# A minibinder for a ComF family protein

This site on a ComF family protein from Actinomycetota poses a mixed chemical problem. Nonpolar side chains lie among lysines, arginines and a glutamate, so a binder must cover greasy surface without stranding charges away from water or a partner.

Target: MVSTSDGWCRDCVDRDLRFSSARSAFEYTGVTQELVAALKYGGQRQVAKIMAKTAAEAFMDLCGRVCPVAVTWVPSHSSVVRDRGYNQAELLARELTVRVRVSSPVELVRKTRKTAHQQALGREERARNLAGAFSTTAVHAELQSAGSVVLVDDVYTTGATASAVADAIRQGNGQEVHVFTYARALGEVPCFAD

Starting binder, 89 residues: NKDDEEEFEKLFSEIEKLGEEIVKGNGDSEEKIEKIEKIIKKIKKLRKDDDDDEAYIDAYELLIKILKKAKNKDDREKLEKIIIGLIKQ

All structures and shifts in binding described here come from computation, not experiment. Each step alters the best design so far and is compared with it.

## Helix 3 and its surroundings

Step 1. What does I57->E + E80->W do, in binder helices 3 and 4?

Prediction: The pair greatly destabilizes the complex and is dropped. I57 lay against target K49, I50 and K53, and E80 against V31; the variant cannot be placed reliably. Charge at a nonpolar contact or a bulky indole could be responsible.

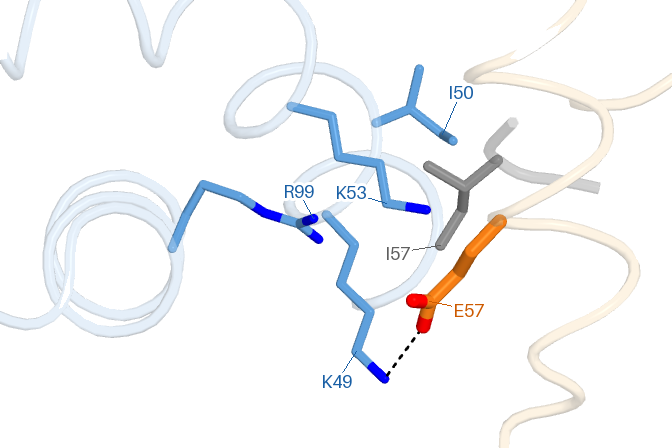
I57->E near target K49, I50, K53 and R99, with the old side chain gray, the new one orange and target residues blue. The close-ups each come from a single predicted structure, whose polar contacts are dashed; the description keeps to bonds found in a majority of the models.

Step 2. How does E61->L, in helix 3, fare?

Prediction: Computed binding goes down, so E61 stays. Glutamate touched target K53 and T54 and formed a salt bridge with K53, whereas leucine only touches K53. Despite gains elsewhere, including a bridge from binder D53 to target K49, a neutral, greasy residue seems to suit this spot less well.

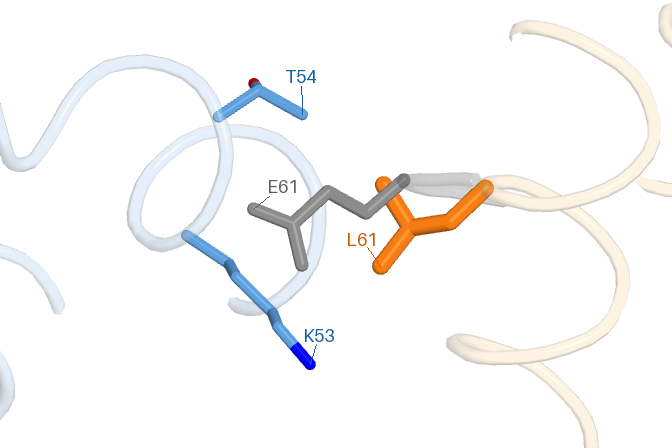
E61->L beside target K53 and T54.

Step 3. What follows from L67->K, further along helix 3?

Prediction: Binding is essentially unchanged, and the change is not kept. Both side chains only graze target V31, which may leave lysine's charge free to reach water. Nearby contacts are traded, with binder Y60 gaining V31 as I84 loses it.

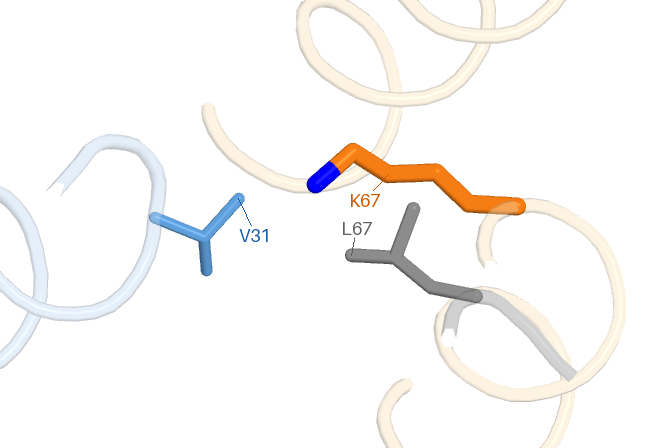
L67->K near target V31.

Step 4. What happens with D58->Q, also in helix 3?

Prediction: Affinity stays about level, so D58 remains. Its salt bridge to target K53 disappears, and glutamine finds no lasting partner. That bridge appears dispensable, perhaps because binder E61 still offers an acid nearby.

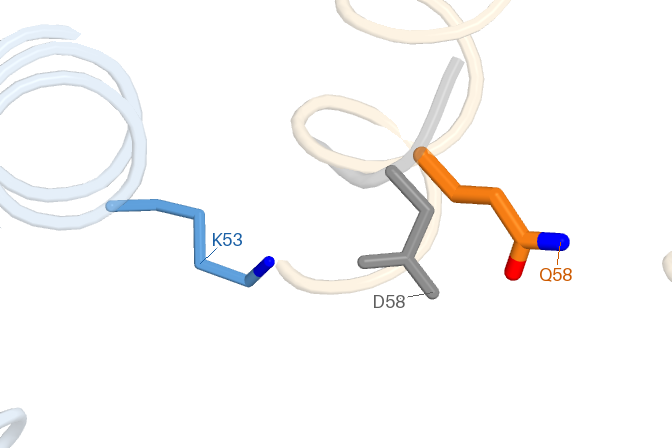
D58->Q near target K53.

## Helix 4 and its target contacts

Step 5. What is the effect of I84->V + I87->V, in helix 4?

Prediction: Binding is reduced, and both isoleucines stay. I84 rested on target V31 and E34, and I87 on E34 and L35; the variant has no dependable docking position. Each valine is a carbon shorter, which may loosen the fit, though neither can be singled out.

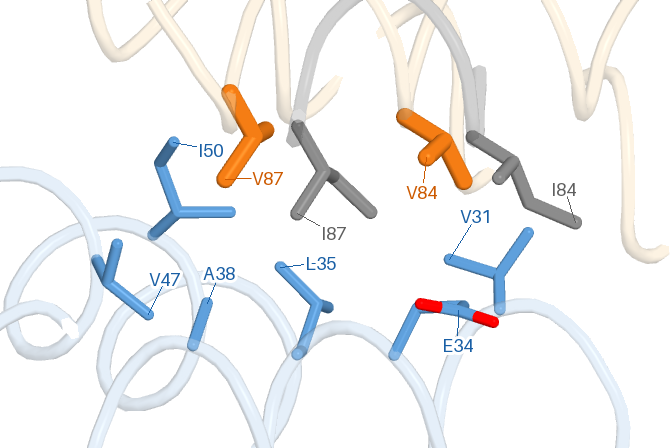
I84->V + I87->V with target V31, E34, L35, A38, V47 and I50.

Step 6. What about I87->L alone?

Prediction: Computed binding hardly moves, and I87 is retained. Leucine keeps the contact with target L35 but loses E34. Its equal size and nonpolar character apparently suffice.

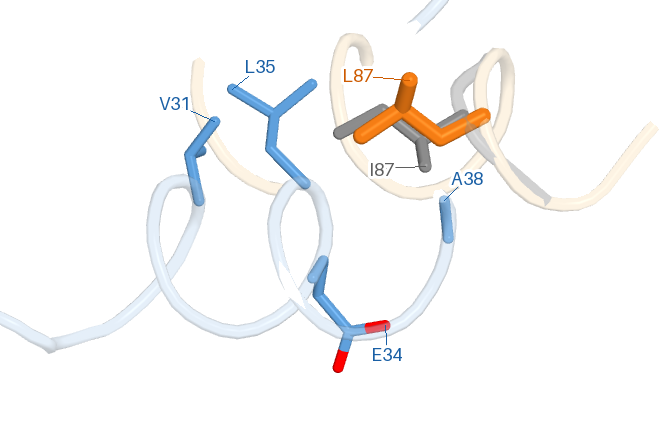
I87->L with target V31, E34, L35 and A38.

Step 7. How does the complex respond to E80->I, in helix 4?

Prediction: Affinity is far lower, and the change is discarded. Glutamate lay against target V31, seemingly a natural partner for isoleucine, yet the variant's placement becomes uncertain. The position may need polarity, or may not accommodate branching close to the backbone.

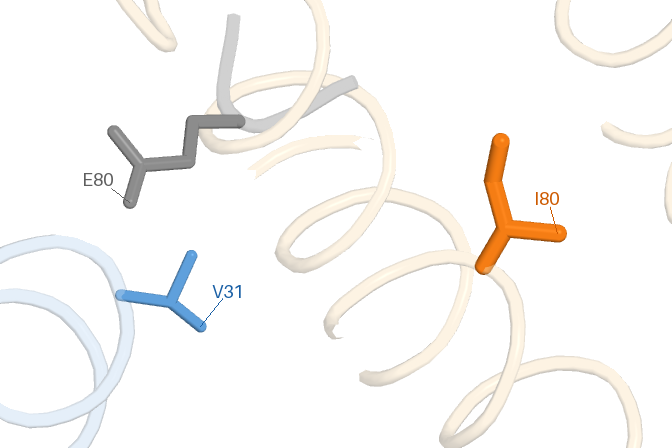
E80->I near target V31, with the variant laid onto the earlier design's pose.

Step 8. What does K88->R do at the end of helix 4?

Prediction: It stabilizes the complex, giving a new best design so far. Both residues form a salt bridge with target E34, so the contacts alone do not explain the gain. Arginine's flat guanidinium group may pair better with the carboxylate.

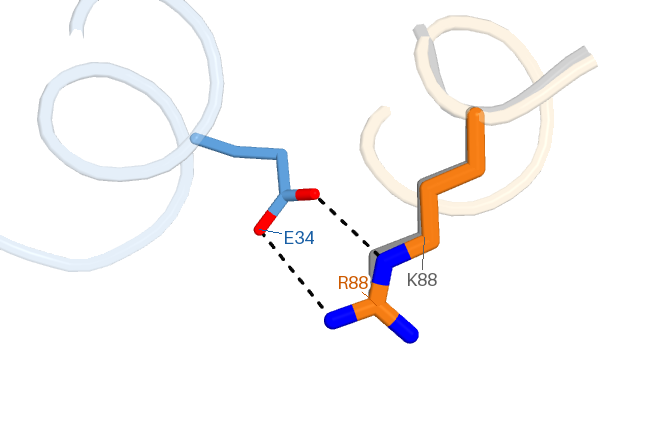
K88->R beside target E34.

## The loop and the two contact helices

Step 9. What comes of D51->M + D52->F, in the loop before helix 3?

Prediction: Computed binding falls, and the pair is rejected. D51 brushed target Q46, and D52 formed a salt bridge with R45; neither replacement holds a contact. Binder E54 also loses its bridges to target K53 and R99, and I84 leaves V31. Acids probably suit this basic region better than greasy groups.

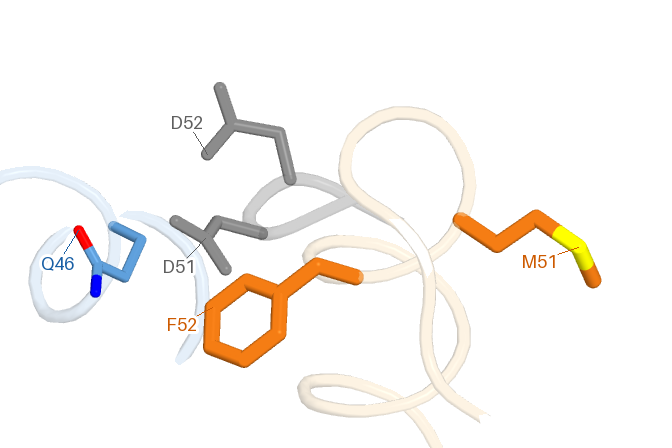
D51->M + D52->F near target Q46, with the old binder laid onto the new pose.

Step 10. How does I84->M, in helix 4, turn out?

Prediction: The complex is strongly destabilized, so I84 stays. Isoleucine sat against target V31 and E34, while the methionine variant yields no trustworthy arrangement. Both are nonpolar, suggesting that isoleucine's compact, branched shape matters.

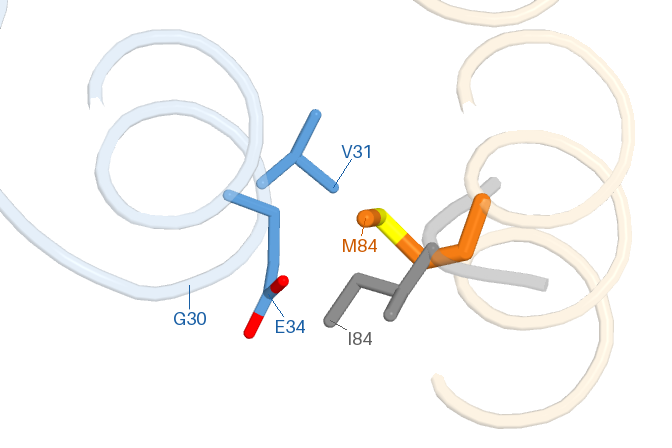
I84->M with target G30, V31 and E34.

Step 11. What does K68->I do, late in helix 3?

Prediction: Affinity is about the same, and the change is set aside. Lysine scarcely reached target F26, whereas isoleucine settles against the ring, and binder I64 picks up target M1. Added nonpolar contact evidently need not pay.

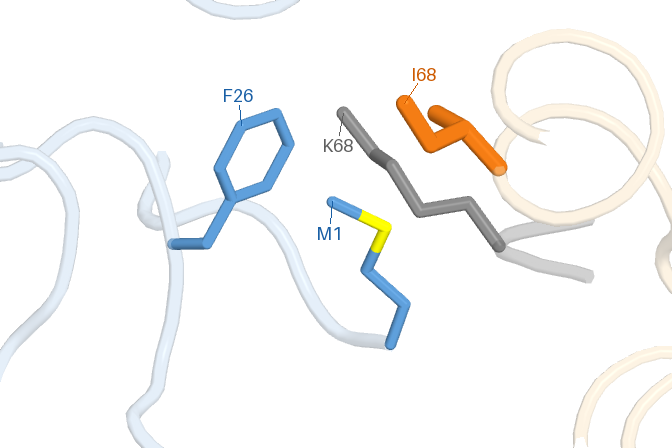
K68->I with target M1 and F26.

Step 12. What results from E54->P + I57->A, early in helix 3?

Prediction: Binding is sharply reduced, and neither change is kept. E54 bridged to target K53 and R99, and I57 covered K49, I50 and K53; the variant's position is unresolved. Proline removes a charge and constrains the backbone, while alanine removes most of a side chain. Either could account for the loss.

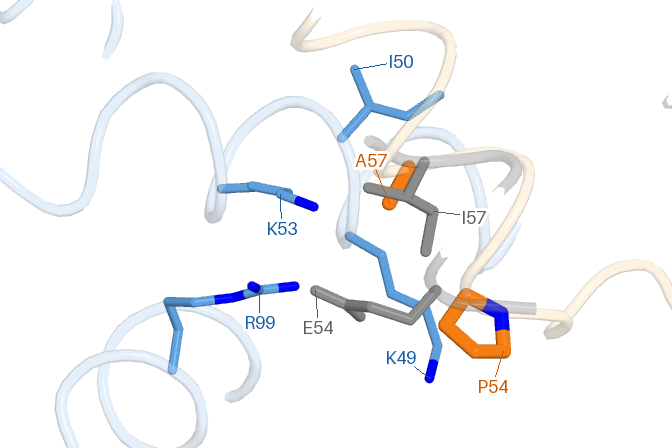
E54->P + I57->A with target K49, I50, K53 and R99.

Step 13. How does E61->D, in helix 3, compare?

Prediction: Affinity is higher, and this becomes the best design so far. Glutamate touched and bridged to target K53; aspartate lies against K53 and T54 without the bridge, and binder I84 gains target G30. Taken with leucine's result, this suggests that a short acid suits the position, even without a direct ion pair.

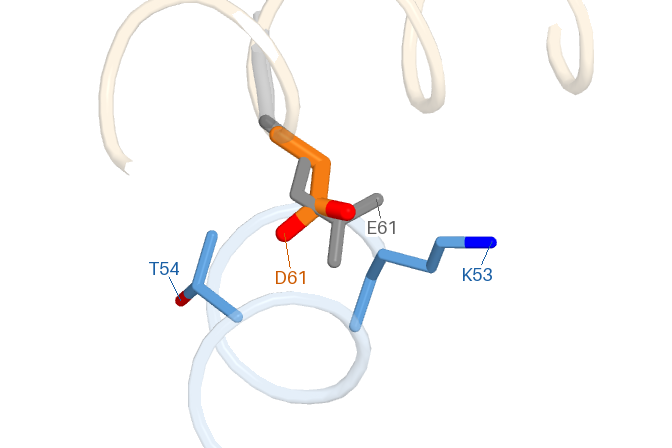
E61->D beside target K53 and T54.

Step 14. What happens with E80->S, in helix 4?

Prediction: Computed binding drops, so E80 stays. Serine only skims target V31, where glutamate made fuller contact. A small polar group appears insufficient, perhaps lacking reach or charge.

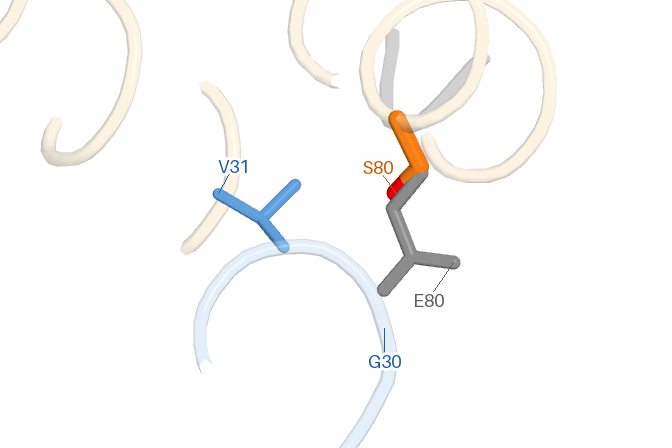
E80->S with target G30 and V31.

Step 15. What does K68->M + E80->D do, in helices 3 and 4?

Prediction: Binding is improved, and both changes are kept. K68 had no persistent contact here, while methionine rests on target F26. Aspartate exchanges glutamate's packing against target V31 for contact with G30 and a hydrogen bond to the V31 backbone. That bond is a plausible contributor, since reaching F26 did little in step 11, but neither change was tried alone.

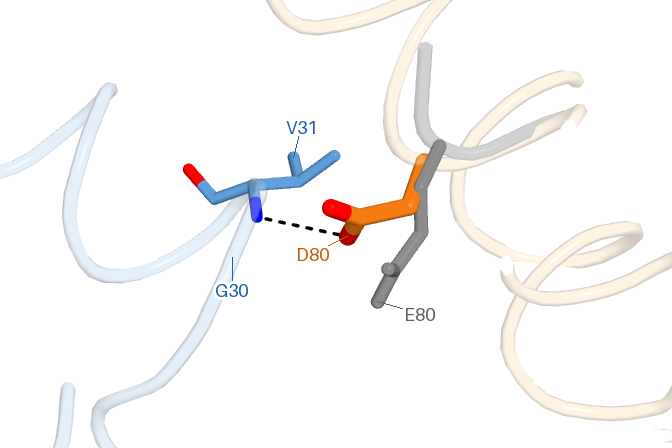
E80->D with target G30 and V31.

## What the target wants

The best design overall carries E61->D + K68->M + E80->D + K88->R. Its interface is modelled with confidence, and its predicted binding is far stronger than the starting binder's.

Final binder: NKDDEEEFEKLFSEIEKLGEEIVKGNGDSEEKIEKIEKIIKKIKKLRKDDDDDEAYIDAYDLLIKILMKAKNKDDREKLDKIIIGLIRQ

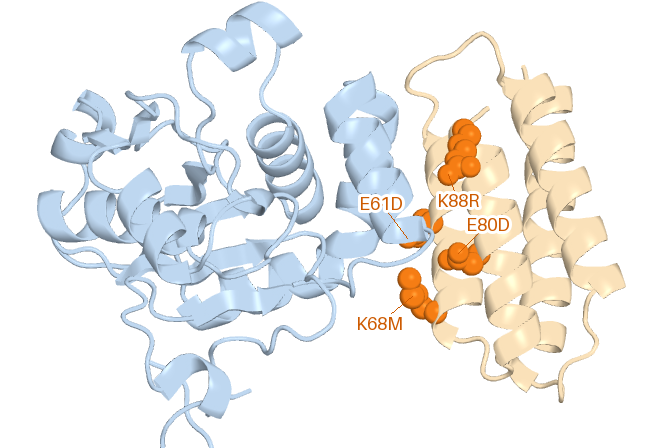
The whole final complex, with the target pale blue, the binder pale orange and side chains that differ from the start as orange spheres.

The predictions favor a nonpolar centre: binder I57 against target K49, I50 and K53, I84 against G30, V31 and E34, and isoleucine or leucine at 87 against L35. The evidence for I57 comes only from paired changes. Binder Y56, Y60, I64 and I83 add contacts but were never varied.

Around that centre, they favor acids facing the basic patch, with D52, E54 and especially a short D61, and arginine at 88 opposite target E34. Aspartate at 80, by the target's V31 backbone, and methionine at 68, on F26, are supported as a pair. Binder positions 58 and 67 appear more forgiving.

The modelled results argue against isoleucine or serine at 80, leucine at 61, methionine at 84, valines at both 84 and 87, and greasy replacements for the loop aspartates at 51 and 52.